# A nanobody against probable prefoldin subunit 6

The target is probable prefoldin subunit 6 from Protostomia: MKQSNSDRRRGSLPPPSEKYHKALTQRQQLDGQLNENTAVKQELDLLKSGGEVYKLIGPVLVKQDLEEAKQNVTKRMDYIRSELKRTDDLLSGLDKKQDAHRESISKLQQQYQQAQVKASMKT

The starting nanobody, numbered sequentially rather than by an antibody scheme: EVQLLESGGGEVQPGGSLRLSCAASGFTFSSSWMSWYRQAPGKQREWVSTINTGGNTYYAESVKGRFTISRDNAKNTLYLQMSSLRAEDTAVYYCAKMIALGGGILIAASSWGQGTLVTVKP

This is the structural model for those sequences.
């Protein structure tokens, strides 16, 4: 008795779509955050020297040094760019796993077809 | 061009009330956080109150319970209702257009009015 290898692949492989979808959602969120921080930086750069900047901490506004605020936004943008790179690397890795999986299925389908040809030759 | 014009200042006795107004133009008023600031002679400008686009309000401790900030988006007007006024409230009061980013975590004053003088007599 021969059991087809393609049955195991066809029925048992987990879909990677949830991990891929979560990574795409994270990428979209990070891209939006980068765009927001870029706009903040542009607005801060338009403020005159000694401009009034505040951070909302609980129920109060706390005055911030303008140049320090610019530096903090730039640091946040750099962090977001690093996270975008990590997310893009994750997406690329998941794409490669998908391609390898399709290649494995193609090979198994070819092996199954060859086994059927051999079985028909026996008689 | 952003324009902010304060009015309603004047002289008042201790315990009295005043209502300040700020007429705004040159930007989408309903999409901006708005604030009142004040500056007493010889002192640094200090934050008084802020109202966001959703109507949430924030107050400095020194004015909490005595001042009420409000806005009328149909009239492009910001208000400050001041009650129980004290000598320490004497200052020039400024209207400011705010830039609120990161969900309001960072706030910057981008434009200022010319101010309106409030004097609380002894």
């Amino acid at each position: 008795m021969k059991q087809s290898n393609s049955d195991r692949r066809r029925g048992s492989l987990p879909p990677p779509s949830e991990k891929y979808h979560k990574a795409l959602t994270q990428r979209q969120q990070l891209d939006g955050q980068l765009n927001e921080n870029t706009a903040v930086k542009q607005e801060l750069d338009l403020l005159k020297s000694g401009g009034e900047v505040y951070k909302l901490i609980g129920p109060v506004l706390v005055k911030q040094d303008l140049e320090e605020a610019k530096q903090n936004v730039t640091k946040r943008m750099d962090y977001i760019r690093s996270e975008l790179k990590r997310t893009d690397d994750l997406l690329s890795g998941l794409d490669k796993k998908q391609d390898a999986h399709r290649e494995s299925i193609s090979k198994l389908q070819q092996q199954y077809q060859q086994a059927q040809v051999k079985a028909s030759m026996k008689t | 061009e952003v324009q902010l014009l304060e009015s309603g200042g004047g002289e008042v006795q201790p315990g009295g009330s005043l209502r300040l107004s700020c007429a705004a133009s040159g930007f989408t008023f309903s999409s901006s956080w708005m604030s009142w600031y004040r500056q007493a002679p010889g002192k640094q400008r200090e934050w008084v109150s802020t109202i966001n686009t959703g109507g949430n309000t924030y107050y400095a401790e020194s004015v909490k319970g005595r001042f009420t900030i409000s806005r009328d988006n149909a009239k492009n007007t910001l208000y400050l209702q001041m009650s129980s006024l004290r000598a320490e409230d004497t200052a020039v009061y400024y209207c400011a257009k705010m830039i609120a980013l990161g969900g309001g975590i960072l706030i910057a004053a981008s434009s200022w009015g010319q101010g309106t003088l409030v004097t609380v007599k002894p």

Every structure and every effect on binding described here comes from computation, not from experiment.

## CDR3 and the neighbouring CDR2

Q: The binder's Ala109, in CDR3, makes a backbone hydrogen bond with the target's Glu52. What does A109Q do?

A: The variant is expected to be a stronger binder and becomes the reference, the design that new swaps are made on and compared with. Gln109 has no lasting contact, but the pose shifts: binder residues 104, 106 and 108 now pair backbones with the target's Leu56, Tyr54 and Glu52, replacing 105, 107 and 109. The gain may come from this new register.

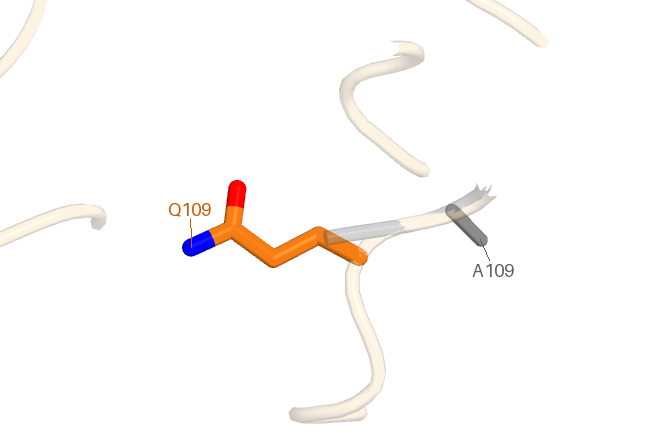
A109Q, with the old binder laid onto the new pose, the old side chain gray and the new orange; target residues, blue in close-ups, are too distant to appear. Only one of the repeated predictions is pictured each time, with dashes for its possible hydrogen bonds; the description keeps to bonds found in a majority of the models.

Q: The binder's Leu101 rests on the target's helix at Val40, Glu43 and Leu44, while Ala108 bonds to the target's Glu52 backbone. How does L101Y+A108Y fare?

A: A weaker binder is expected, and both swaps are dropped. No reliable pose emerges. The rings may crowd the interface, but this step cannot separate their effects.

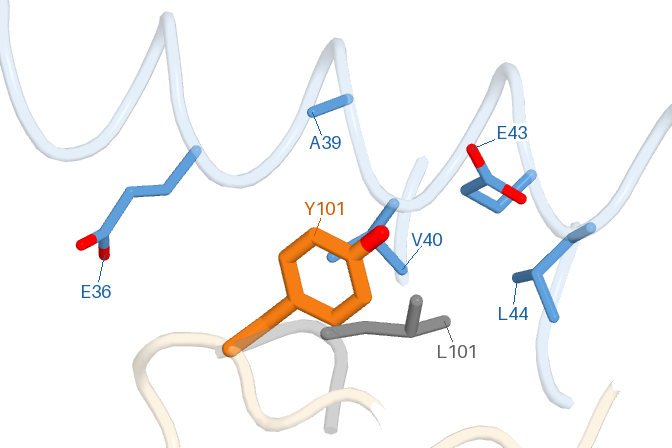
L101Y beside the target's Glu36, Ala39, Val40, Glu43 and Leu44.

Q: In CDR2, Tyr59 only grazes the target's Pro59 and Val60. What comes of Y59W?

A: Predicted binding is about the same, so Tyr59 stays. Trp59 makes a backbone hydrogen bond with the target's Pro59, a reminder that an added contact need not bring a gain.

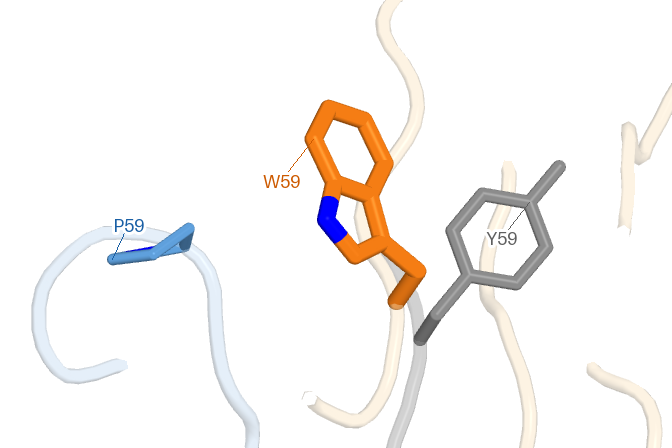
Y59W next to the target's Pro59.

## The middle of CDR3

Q: The binder's Gly104 pairs with the target's Leu56 backbone, and Ile107 leans on the target's Leu47. What happens with G104T+I107D?

A: This design is expected to be a weaker binder, so the reference stands. Its pose is uncertain. Threonine may restrict the backbone, or aspartate may bring charge to a nonpolar patch.

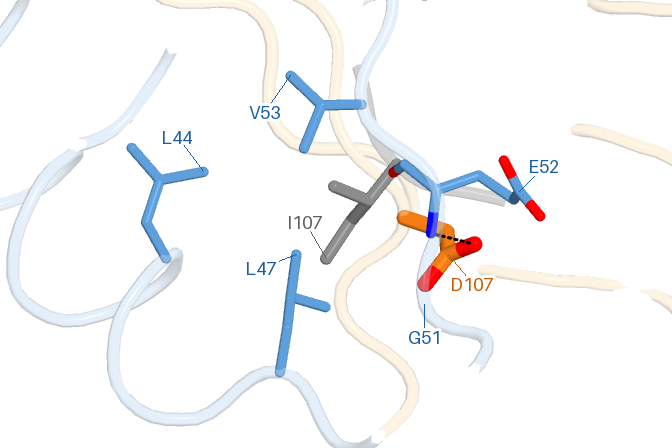
I107D among the target's Leu44, Leu47, Glu52 and Val53.

Q: What about G104Q, which changes only the glycine paired with the target's Leu56?

A: It too is expected to be a weaker binder, with no dependable pose. Because the swap stands alone, it suggests that this position needs glycine's small size or backbone freedom.

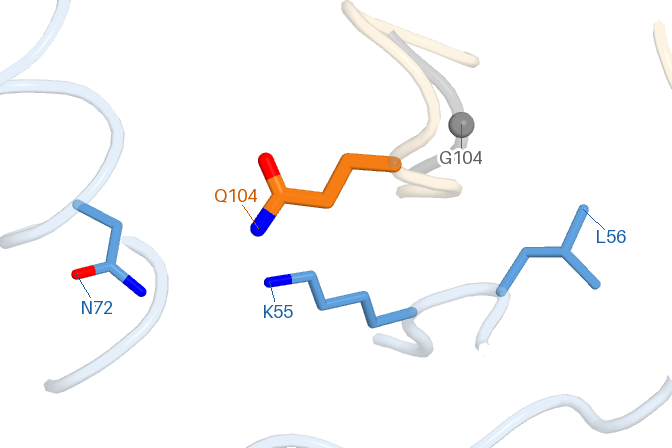
G104Q near the target's Lys55, Leu56 and Asn72.

Q: How does L101Y do by itself, replacing the leucine on the target's Val40, Glu43 and Leu44?

A: The prediction is a weaker binder, and leucine stays. Tyr101 lies farther along the target's helix, on Glu36, Ala39 and Val40. The ring probably fits poorly where leucine sat.

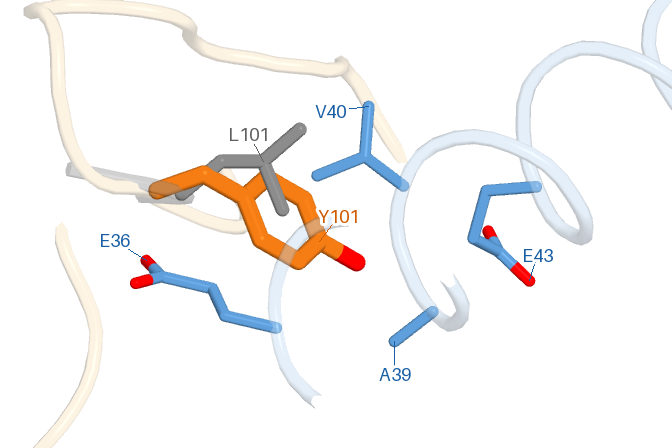
L101Y with the target's Glu36, Ala39, Val40 and Glu43, the old binder laid onto the new pose.

Q: The backbones of the binder's Gly103 and Leu106 hydrogen-bond to the target's Lys55 and Tyr54, respectively. What follows from G103L+L106V?

A: A far stronger binder is expected, and both swaps enter the reference. The two bonds persist, while Leu103 now covers the target's Glu36, Asn37 and Val40, and Val106 meets its Leu61. The binder's Thr50 also reaches Leu61, though its Trp33 leaves the target's Leu56. Added nonpolar packing is the likely reason, but neither swap can be credited alone.

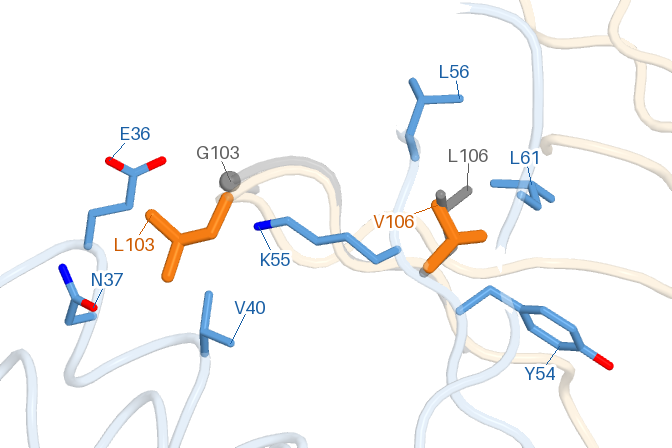
G103L+L106V with the target's Glu36, Asn37, Val40, Tyr54, Lys55 and Leu61.

## CDR2 and CDR3 around the target's Leu56

Q: Tyr58 of CDR2 lies against the target's Leu56 and Pro59. What is the effect of Y58H?

A: The variant is expected to be a weaker binder and is set aside. His58 only brushes Pro59, so the smaller, more polar ring seems to cover this nonpolar patch less well.

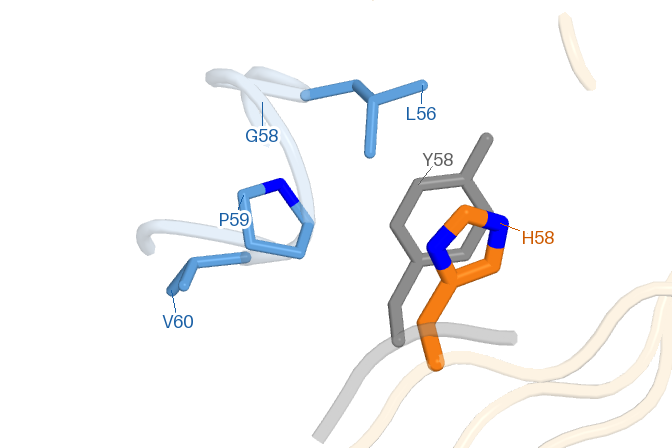
Y58H beside the target's Leu56, Gly58, Pro59 and Val60.

Q: The binder's Leu101 touches the target's helix, and Val106 bonds to the target's Tyr54 while touching its Leu61. Where does L101S+V106W lead?

A: It leads to what is expected to be a far weaker binder, and neither swap is kept. The model cannot place it with confidence. Serine may give up helix packing and tryptophan may crowd the strand, in unknown shares.

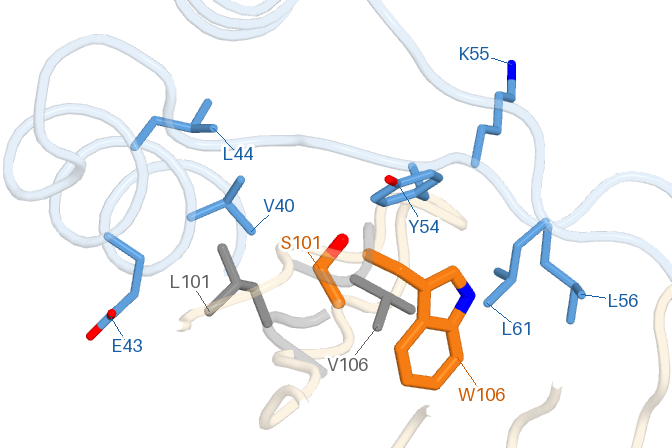
L101S+V106W with the target's Val40, Glu43, Leu44, Tyr54 and Leu61.

Q: The binder's Gly104 still pairs with the target's Leu56. What if it takes a ring, in G104Y?

A: A much weaker binder is predicted, so glycine remains. Tyr104 finds the target's Val53, Gln64, Ala69 and Val73, but the pose shifts. The binder's Leu101 loses the target's Leu44, and Leu103 loses Glu36 and Asn37 on the same helix. Housing the ring apparently costs more than it returns.

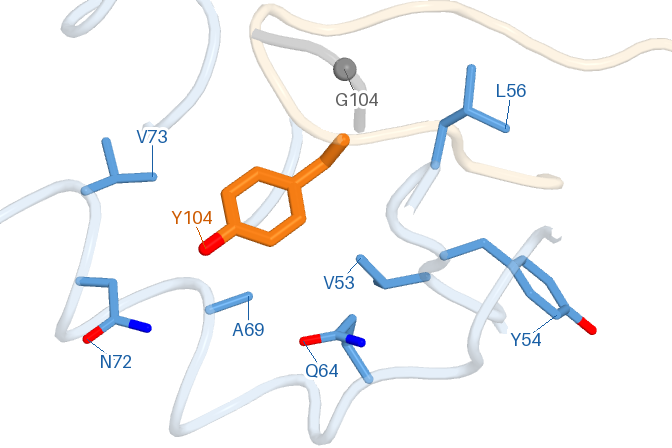
G104Y among the target's Val53, Leu56, Gln64, Ala69 and Val73.

Q: And G104W, at that same partner of the target's Leu56?

A: This is also expected to be a far weaker binder. Trp104 touches the target's Val53, Lys55 and Ala69 in a shifted pose. Binder residues 103 and 105 now pair with the target's Leu56 and Tyr54, and the same helix contacts go. Bulk here seems to push the strand out of register.

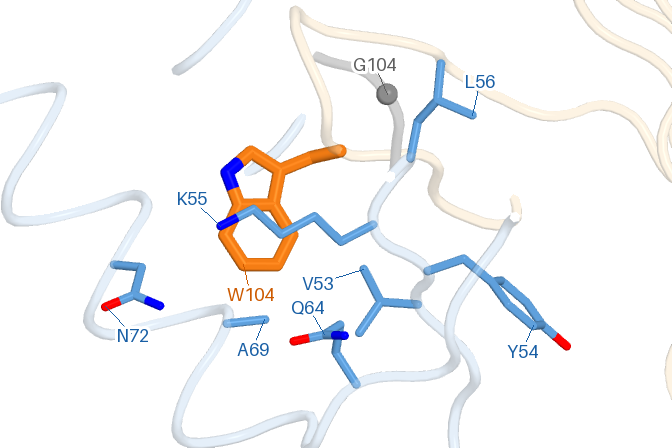
G104W near the target's Val53, Tyr54, Lys55, Leu56 and Ala69.

## The base of CDR3 and the paired strands

Q: Neither Gln109 nor Ser110 of the binder keeps a steady hold on the target. What does Q109R+S110G change?

A: The design is expected to be a stronger binder and becomes the reference. Arg109 forms a salt bridge with the target's Glu43 and rests on its Leu47, while Gly110 skims the target's Gly50 and Gly51. Charge pairing and a freer backbone may both contribute.

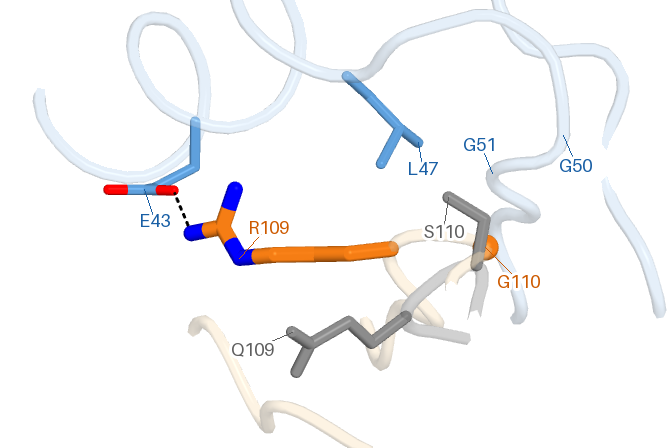
Q109R+S110G with the target's Glu43, Leu47, Gly50 and Gly51.

Q: The binder's Val106 contacts the target's Tyr54 and Leu61, and Gly110 lightly meets the target's Gly50 and Gly51. How does V106F+G110S compare?

A: A far weaker binder is expected, and the reference holds. Phe106 keeps valine's partners, while Ser110 has no stable contact. The binder's Tyr37 loses its hydrogen bond to the target's Tyr54, Met98 loses its packing there, and Leu103 loses its bond to the target's Lys55. The pair seems to unsettle its neighbours.

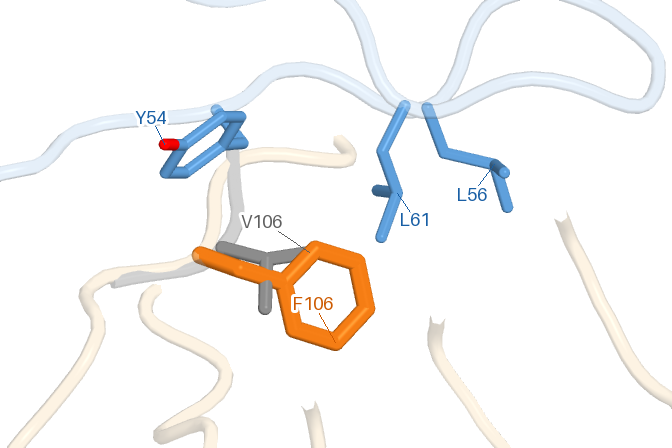
V106F beside the target's Tyr54, Leu56 and Leu61.

Q: The binder's Ile99 touched the target's Glu43 at the start but now has no regular partner. What does I99T do?

A: Binding is expected to be essentially unchanged, and Ile99 is retained. Threonine finds no partner either, which probably explains the indifference.

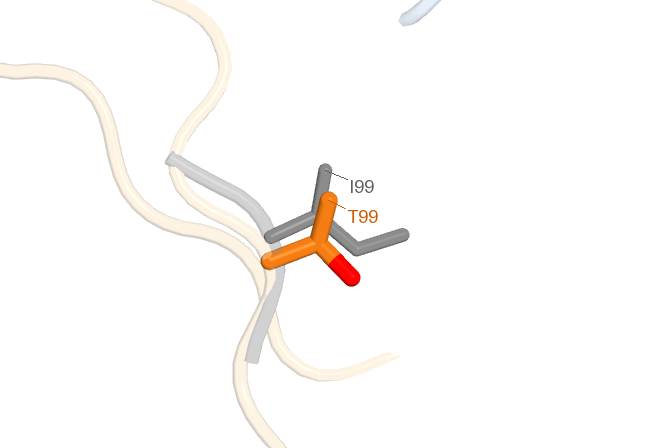
I99T, with no target residue near enough to draw.

Q: What happens when V106F alone replaces the valine at the target's Tyr54 and Leu61?

A: It is expected to be a weaker binder, so valine stays. Phe106 keeps both contacts and the binder's Trp33 regains the target's Leu56. However, the Tyr37 hydrogen bond and Met98 packing on the target's Tyr54 vanish again, and Ile107 leaves the target's Val53, suggesting that the ring is too bulky. The larger loss alongside G110S implies that Gly110 helps, at least with Phe106 present.

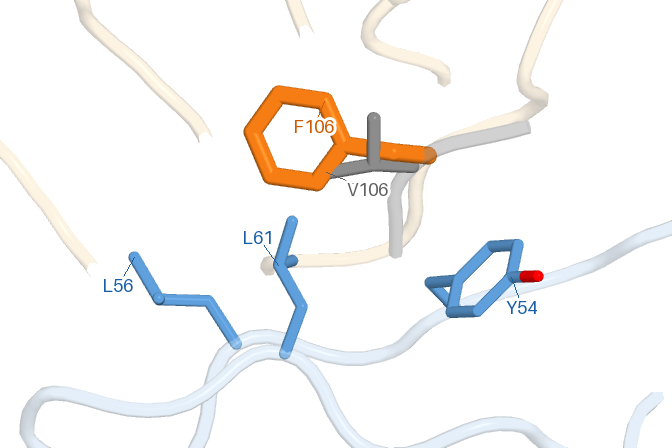
V106F as a single swap, with the target's Tyr54, Leu56 and Leu61.

Q: The binder's Gly104 and Val106 pair with the target's Leu56 and Tyr54, and the valine also touches Leu61. What results from G104E+V106M?

A: The expectation is a far weaker binder, and both swaps are discarded. Glu104 gains a salt bridge with the target's Lys55 and a backbone hydrogen bond to its Gln64, but the Leu56 pairing is gone. Met106 holds the target's Tyr54 without reaching Leu61, and contacts made by the binder's Tyr37, Thr50 and Met98 are lost. The new contacts evidently fail to repay this disruption.

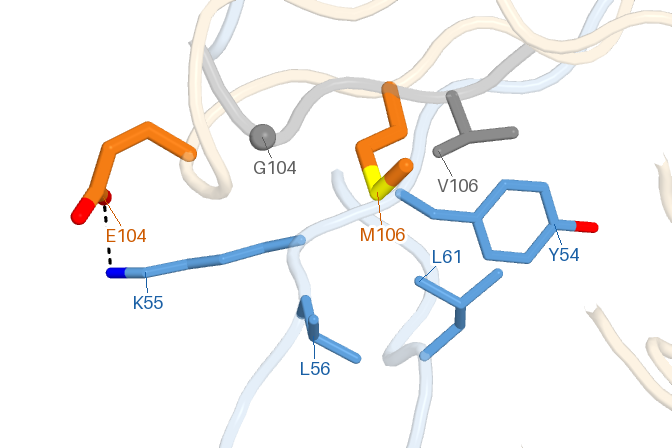
G104E+V106M with the target's Tyr54, Lys55, Leu56 and Leu61.

## The target's helix and loop

Q: The binder's Leu101 sits on the target's Val40, Glu43 and Leu44. How does L101K fare?

A: It is expected to be a far weaker binder and is not kept. No trustworthy pose is found. Although Glu43 offers an opposite charge, the site probably favors leucine's compact nonpolar shape, consistent with the tyrosine and serine variants.

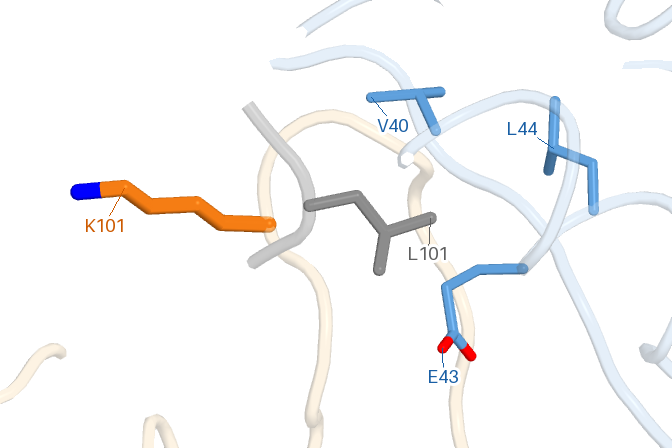
L101K laid onto the earlier design's pose, with the target's Val40, Glu43 and Leu44.

Q: Tyr58 of CDR2 covers the target's Leu56 and Pro59. What comes of Y58T?

A: A weaker binder is predicted, leaving the reference unchanged. Thr58 makes no lasting contact, and the binder's Trp47 and Thr50 lose the target's Leu61, though Tyr37 and Ala108 gain packing on the target's Glu52. As with histidine, the likely cost is losing tyrosine's broad ring.

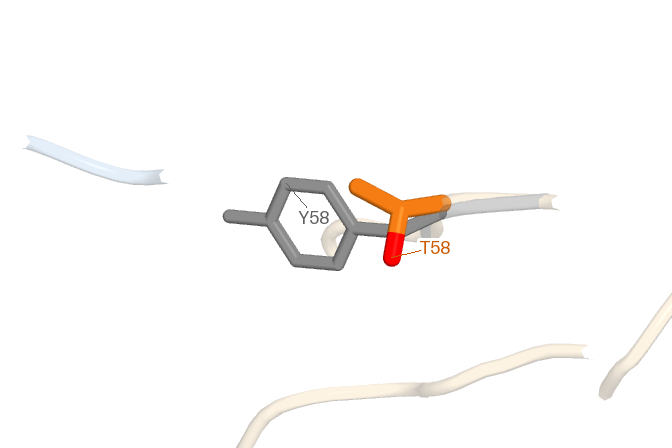
Y58T, with the old binder laid onto the new pose and no target residue close enough to show.

## The whole interface

The best design overall carries G103L+L106V+A109R+S110G, with position 109 reached by way of glutamine: EVQLLESGGGEVQPGGSLRLSCAASGFTFSSSWMSWYRQAPGKQREWVSTINTGGNTYYAESVKGRFTISRDNAKNTLYLQMSSLRAEDTAVYYCAKMIALGLGIVIARGSWGQGTLVTVKP

It is expected to be a far stronger binder than the start, and its modelled interface is moderately confident.

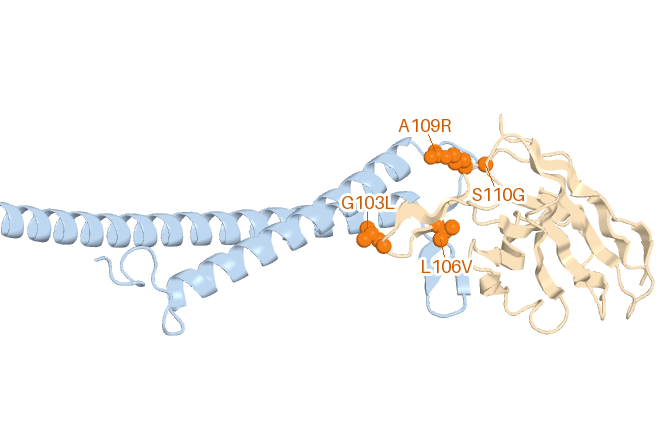
The final complex, with the target pale blue, the binder pale orange and side chains that differ from the start as orange spheres.

The predictions favor a CDR3 that pairs with the target's strand, joining the binder's Gly104, Val106 and Ala108 to the backbones of Leu56, Tyr54 and Glu52. Position 104 does best as glycine, and 106 with a small branched side chain.

Around that strand, they favor leucines at binder positions 101 and 103 against the target's helix, and Ile107 on the target's Leu47 and Val53. Arg109, facing the target's Glu43, is favored together with Gly110. The binder's Tyr58 supplies a ring for the target's Leu56 and Pro59. Its Tyr37, Trp47, Thr50 and Met98 surround the target's Tyr54 and Leu61, though no swap tests them.

The predictions argue against polar, charged or aromatic replacements at 101, added side chains at 104, bulky rings at 106 and smaller polar residues at 58. Above all, they favor adding contacts only where the strand pairing and helix packing stay intact.